The target is a glutathione-dependent peroxiredoxin from Paracoccaceae.

Target sequence: MSIKPGDRLPEATLTRLSANGPDPVKLSDLTTGRKVVIFGLPGPFTGTCSTSHLPSFMRTAQAFKDKGVDEIICIAVNDAWVMDAWDKATGAGAAGVTLLADHASELTKALGQELTVPAIGFFSRSKRFALVAEDGVITHLQEEVAPGACDLTTGETLLSAL

Starting nanobody, numbered sequentially along the chain: EVQLLESGGGEVQPGGSLRLSCAASGFSVRTSILSWYRQAPGKQREWVSTIDKNGYLMYAESVKGRFTISRDNAKNTLYLQMSSLRAEDTAVYYCAKLELLNPLDPDDFHLYWGQGTLVTVKP

Co-folded model of the target and the binder:
Amino acid sequence: MSIKPGDRLPEATLTRLSANGPDPVKLSDLTTGRKVVIFGLPGPFTGTCSTSHLPSFMRTAQAFKDKGVDEIICIAVNDAWVMDAWDKATGAGAAGVTLLADHASELTKALGQELTVPAIGFFSRSKRFALVAEDGVITHLQEEVAPGACDLTTGETLLSAL
Amino acid sequence: EVQLLESGGGEVQPGGSLRLSCAASGFSVRTSILSWYRQAPGKQREWVSTIDKNGYLMYAESVKGRFTISRDNAKNTLYLQMSSLRAEDTAVYYCAKLELLNPLDPDDFHLYWGQGTLVTVKP
Repeated sequence: MSIKPGDRLPEATLTRLSANGPDPVKLSDLTTGRKVVIFGLPGPFTGTCSTSHLPSFMRTAQAFKDKGVDEIICIAVNDAWVMDAWDKATGAGAAGVTLLADHASELTKALGQELTVPAIGFFSRSKRFALVAEDGVITHLQEEVAPGACDLTTGETLLSAL
Repeated sequence: EVQLLESGGGEVQPGGSLRLSCAASGFSVRTSILSWYRQAPGKQREWVSTIDKNGYLMYAESVKGRFTISRDNAKNTLYLQMSSLRAEDTAVYYCAKLELLNPLDPDDFHLYWGQGTLVTVKP
């Protein structure tokens, strides 16, 4: 079943690179009692993700905080080392966007956002989406409609829907 | 203009067979990366099978050994031969063409979709 506004975020464990290697991050530890933005995309270091989608949330991070958002979280299906390298390359963390690895596609599949395009090596990757959740309950969900688009899921578009 | 037109869906008993067709226009199936996807009621669209431009075939685990993807370059048509059908195979089946908008950037792609053809496997 596809996730929609009013649904509770699924349980999931993501990963983040620390000084001691990959650390598990329970989604509920980030979302309980908090207002969060979660957005997903097909991959770190890819063109649209790096030049459009992620930067749109970096630009709007303060505006989201002004509306009571406690954290802006980007997920991608990859390992924590790749996500850390992408953070360093983009400055996402410094701009207020937390990058987390959904290394087994656990959250991505549970959200109904799985993208499999084998000819380009995408297996169980994330579609481009953006959502807002309050205390673990989804209040807004944006998904792209036009092929190849990065429009409805940008920081600016999600912000205007709040 | 890229167009994909699926046909061949219908009702079938468990264990039965169907062949789906996807008539293509505006491009050559010979040089294209083509796929079948399916969407069951209330479910997300899921990948079923792919044939690449070199004829390399890929299948989702759930259909391996039961489904066969092929193409007829002379008719410019993609096929999905389905056998040993099960109730869980009930879905709208979509033909798709993958276009890489920038070959150096894999997230810059477009999937062209047909309108779909319904396959119903009776309980």

All structures and binding outcomes here are computer predictions rather than measurements.

Q: With the starting nanobody as the template, what does the binder change F109L do?

A: It is predicted to diminish binding sharply, so the template stays. F109, in the CDR3 loop, nestles against the target's hydrophobic loop residues L115, V117, I120 and F122. Leucine may be too small to cover this patch, though the variant cannot be placed reliably on the target.

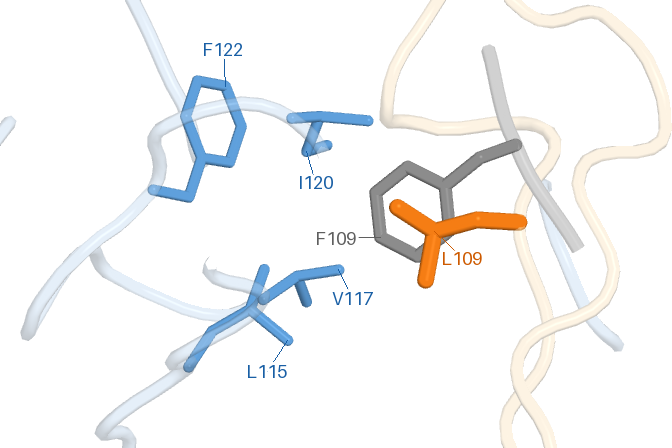
Binder change F109L, with the old side chain in gray, the new one in orange, and target residues L115, V117, I120 and F122 in blue. Dashes in these pictures mark polar contacts in a single prediction; the text follows the consensus of the predictions, so the two can differ.

Q: What about M58V together with F109L?

A: The calculation strongly disfavors the pair, and it is dropped. The binder's M58, in CDR2, rests against target P118, so both changes shrink contacting side chains. The variant's own contacts are uncertain, and since F109L already fares badly alone, the effect of M58V is unknown.

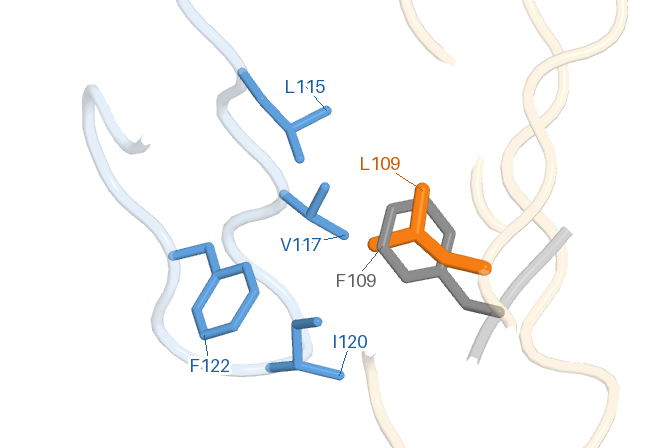
Binder change F109L beside target L115, V117, I120 and F122.

Q: How do L100P and D107A fare together?

A: They score about level with the template, which is retained. In CDR3, proline gives up L100's contact with target I120. The binder's D107 hydrogen-bonds to target T46 and the backbone of G47, T48 and C49, and forms a salt bridge with R128, whereas alanine merely touches T46 and F122. The contacts do not explain why these losses cost so little.

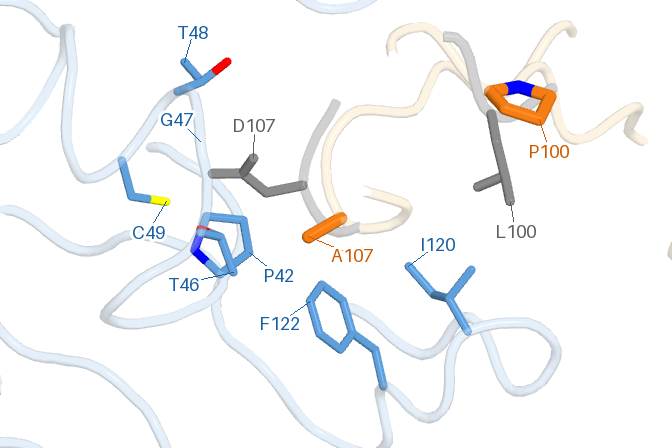
Binder changes D107A and L100P with target P42, T46 to C49, I120 and F122.

Q: What is the effect of L98I?

A: This variant is inferior by the score and is set aside. The binder's L98, in CDR3, meets target V117. Isoleucine is just as large and oily but branches nearer the backbone, so shape probably matters here, although no dependable structure confirms it.

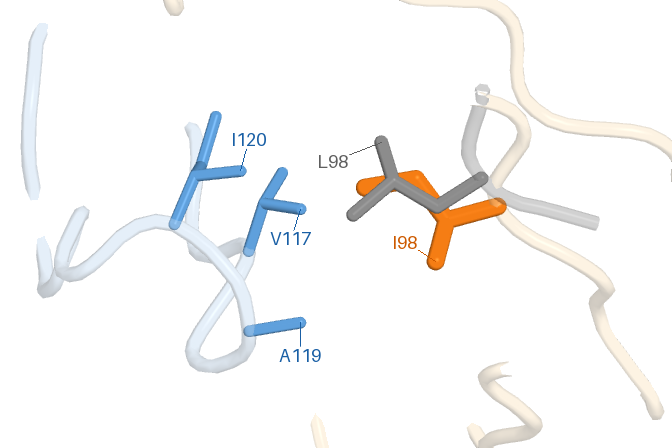
Binder change L98I near target V117, A119 and I120.

Q: What happens with D107Q and F109Y?

A: Predicted binding diminishes, and neither change is kept. Glutamine removes the charge facing target R128, while tyrosine adds a hydroxyl to the ring beside the target's hydrophobic loop. Either could be responsible, and the variant's position on the target is unresolved.

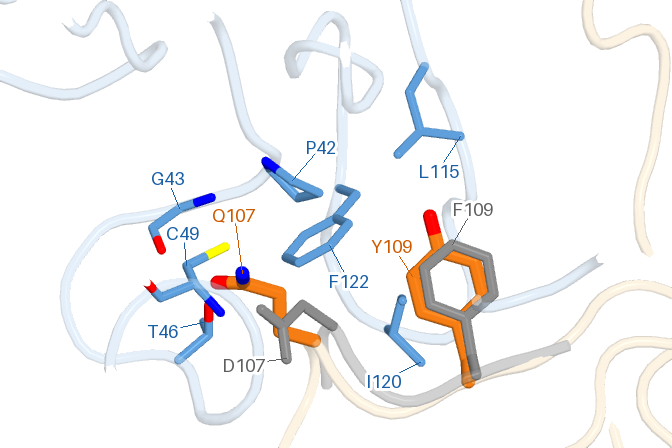
Binder changes D107Q and F109Y laid onto the template's pose, with target residues including T46, C49, L115, I120 and F122.

Q: How does L98F compare with the template?

A: It is disfavored by the calculation, so leucine remains. A rigid aromatic ring may fit poorly where leucine meets target V117, but the new contacts cannot be established.

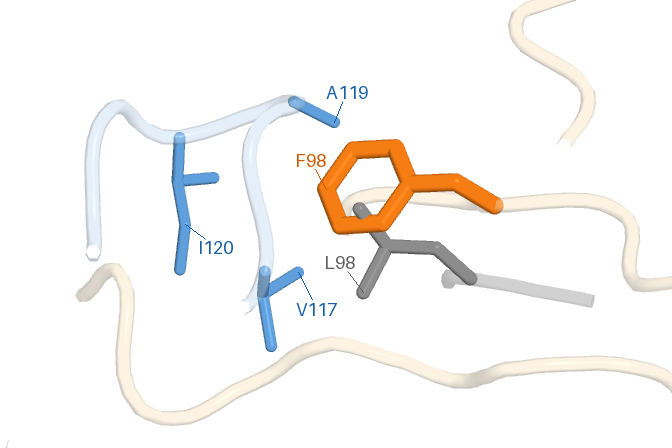
Binder change L98F alongside target V117, A119 and I120.

Q: And L98G?

A: By the score it is far inferior, and the template stands. Glycine removes the side chain that touches target V117 and makes the backbone more flexible. Either effect could explain the drop, with no trustworthy model of the complex to tell them apart.

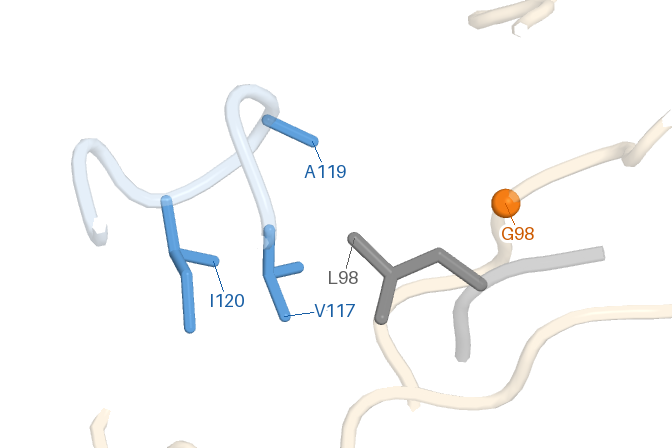
Binder change L98G with target V117, A119 and I120.

Q: What does I33W do?

A: It is predicted to diminish binding greatly and is discarded. The binder's I33, in CDR1, lies against target A119. The much bulkier tryptophan may crowd that loop, though how this variant would sit is unclear.

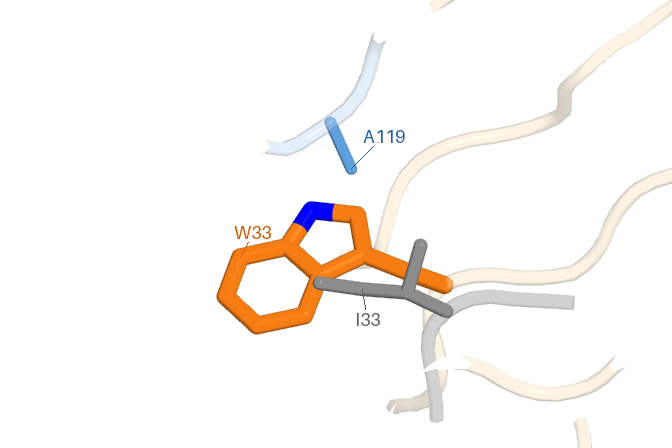
Binder change I33W next to target A119.

Q: What comes of combining I33M with F109H?

A: The combination is heavily disfavored by the calculation and goes no further. Methionine puts a longer, more flexible chain at the position facing target A119, and histidine offers a smaller, more polar ring to the hydrophobic patch. Weaker hydrophobic packing is plausible, but no reliable arrangement emerges and neither change is isolated.

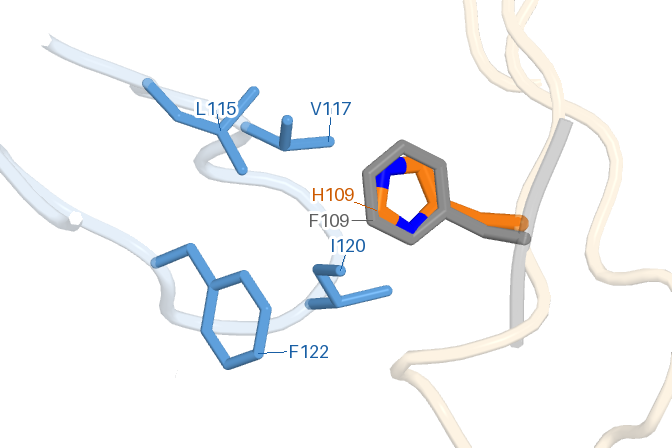
Binder change F109H among target L115, V117, I120 and F122.

Q: How does a variant with M58V and H110Y do?

A: It scores as far inferior, leaving the template in place. Valine shortens the side chain reaching target P118, while tyrosine enlarges the CDR3 residue touching target P147. The resulting contacts are uncertain, and the loss could come from either change or both.

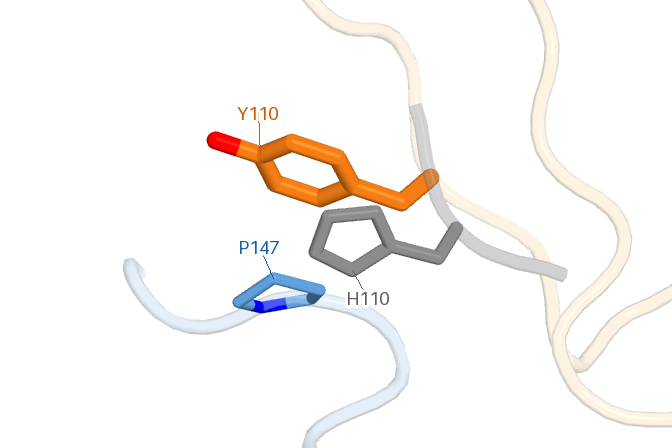
Binder change H110Y beside target P147.

Q: What follows from P106Q?

A: It is predicted to boost binding greatly, and this variant becomes the template. The binder's P106, in CDR3, touches target T46, I120 and F122. Glutamine still lies against T46 and F122, but trades packing with I120 for a hydrogen bond to its backbone.

Elsewhere, binder L100 loses contact with target I120, and binder D105 loses its hydrogen bond to the backbone of target T48. The new bond, which proline cannot donate, may outweigh those losses, and freeing the loop from proline's constraint could also help.

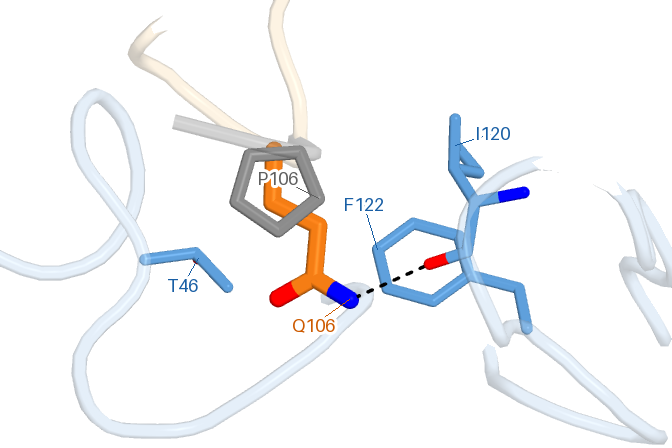
Binder change P106Q with target T46, I120 and F122.

Q: With Q106 in the template, what does D107Y do?

A: The calculation disfavors it, so aspartate stays. D107's hydrogen bonds across target T46 to C49 and its salt bridge with R128 give way to a main-chain bond between tyrosine and target G47. Binder Q106 also loses its hold on target T46, I120 and F122.

Binder L100 regains target I120, and binder D108 forms hydrogen bonds with target T48, apparently without making up the difference. The large ring probably cannot occupy the aspartate's site and shifts the loop.

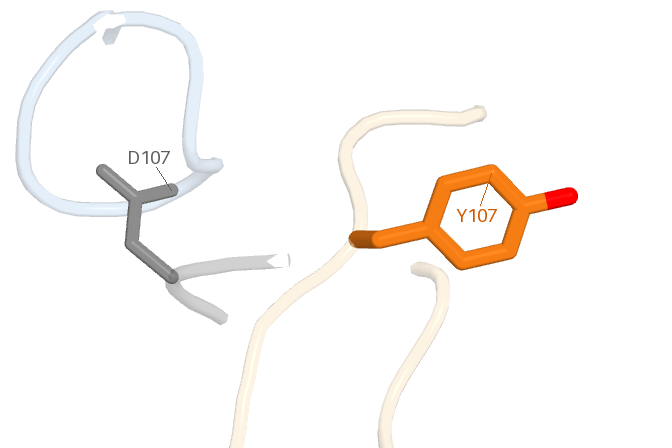
Binder change D107Y, with the old binder laid onto the new pose and no target residue close enough to draw.

Q: What about Y56K with H110N?

A: The pair is superior by the score, and both changes join P106Q in the template. Binder position 56, in CDR2, has no consistent contact with the target before or after. Asparagine at 110 gives up histidine's contact with target P147, which binder L111 now meets. Leucine may suit that nonpolar ring better, or the added positive charge may help from a distance, but neither change can be credited alone.

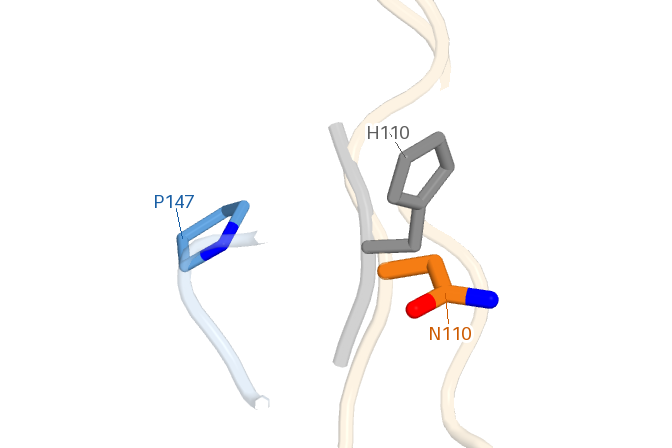
Binder change H110N near target P147.

Q: How does K53R fare?

A: Predicted binding is essentially unchanged, and the template keeps its lysine. Both side chains are positively charged and neither engages the target consistently from this CDR2 position, which fits a neutral result.

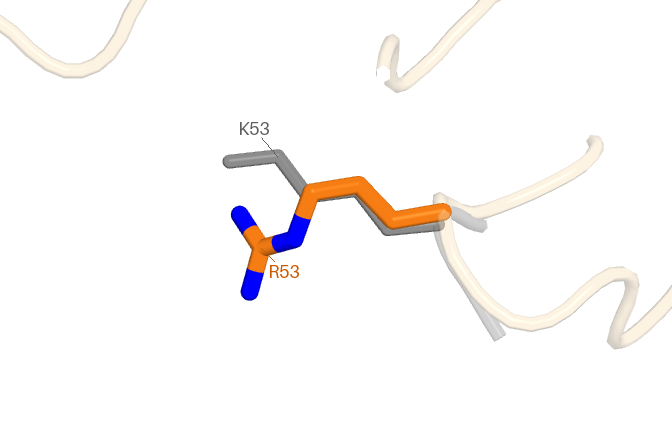
Binder change K53R, with no target residue near enough to show.

Q: What happens when L98W is paired with D107Y?

A: Predicted binding diminishes steeply, and the variant is not adopted. Tryptophan adds bulk where leucine meets target V117, and tyrosine removes the carboxylate that pairs with target R128. The drop exceeds that of D107Y alone on the previous template, suggesting that tryptophan adds a cost, although the complex cannot be modelled with confidence.

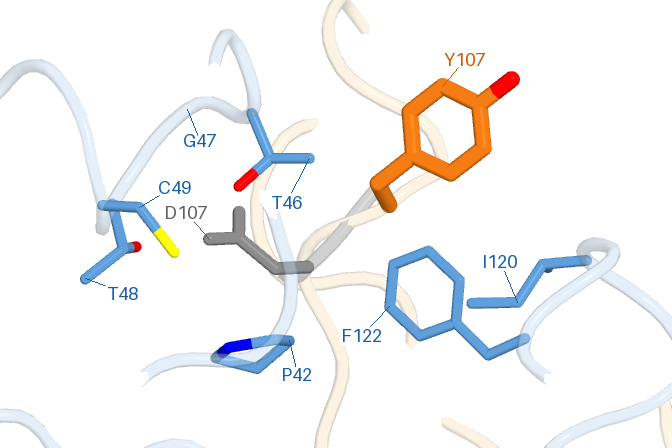
Binder change D107Y with target P42, T46 to C49, I120 and F122.

Q: Which design comes out best overall?

A: The nanobody carrying Y56K, P106Q and H110N, which is far superior to the start by the score. Its interface is predicted with moderate confidence.

Its sequence: EVQLLESGGGEVQPGGSLRLSCAASGFSVRTSILSWYRQAPGKQREWVSTIDKNGKLMYAESVKGRFTISRDNAKNTLYLQMSSLRAEDTAVYYCAKLELLNPLDQDDFNLYWGQGTLVTVKP

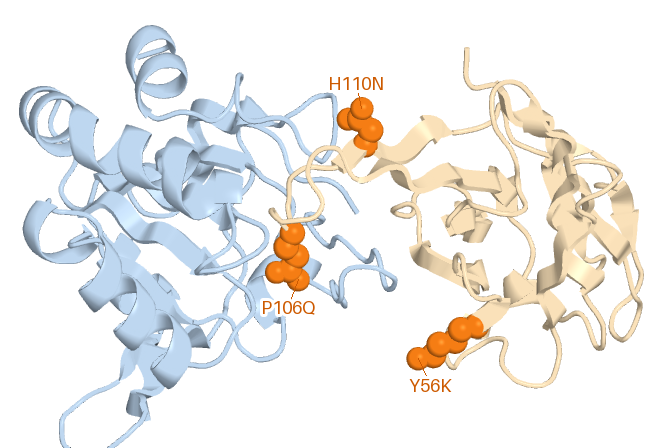
The whole final complex, with the target pale blue, the binder pale orange, and the side chains from Y56K, P106Q and H110N as orange spheres.

Q: What does this target want from a binder?

A: The predictions favor closely fitting hydrophobic side chains along the target loop from L115 to F122. Binder F109 covers target V117, I120 and F122, while binder L98 meets V117, I33 meets A119, and W47 and M58 meet P118. In the framework, binder Y37 hydrogen-bonds to the backbone of target T116, though neither it nor W47 is varied.

They also favor polar side chains that reach the target's backbone, most clearly glutamine at binder position 106, bonded to target I120. Aspartate at 107 suits target T46 to C49 and R128, but may not be essential, since alanine is tolerated alongside L100P. Binder K56 and N110 are favored as a pair, with L111 against target P147.

The predictions argue against replacing binder L98 with isoleucine, phenylalanine or glycine, and against leucine at 109, tryptophan at 33 or tyrosine at 107. More polar rings at 109, valine at 58 and tyrosine at 110 also deserve caution, though they are disfavored only in combination with other changes.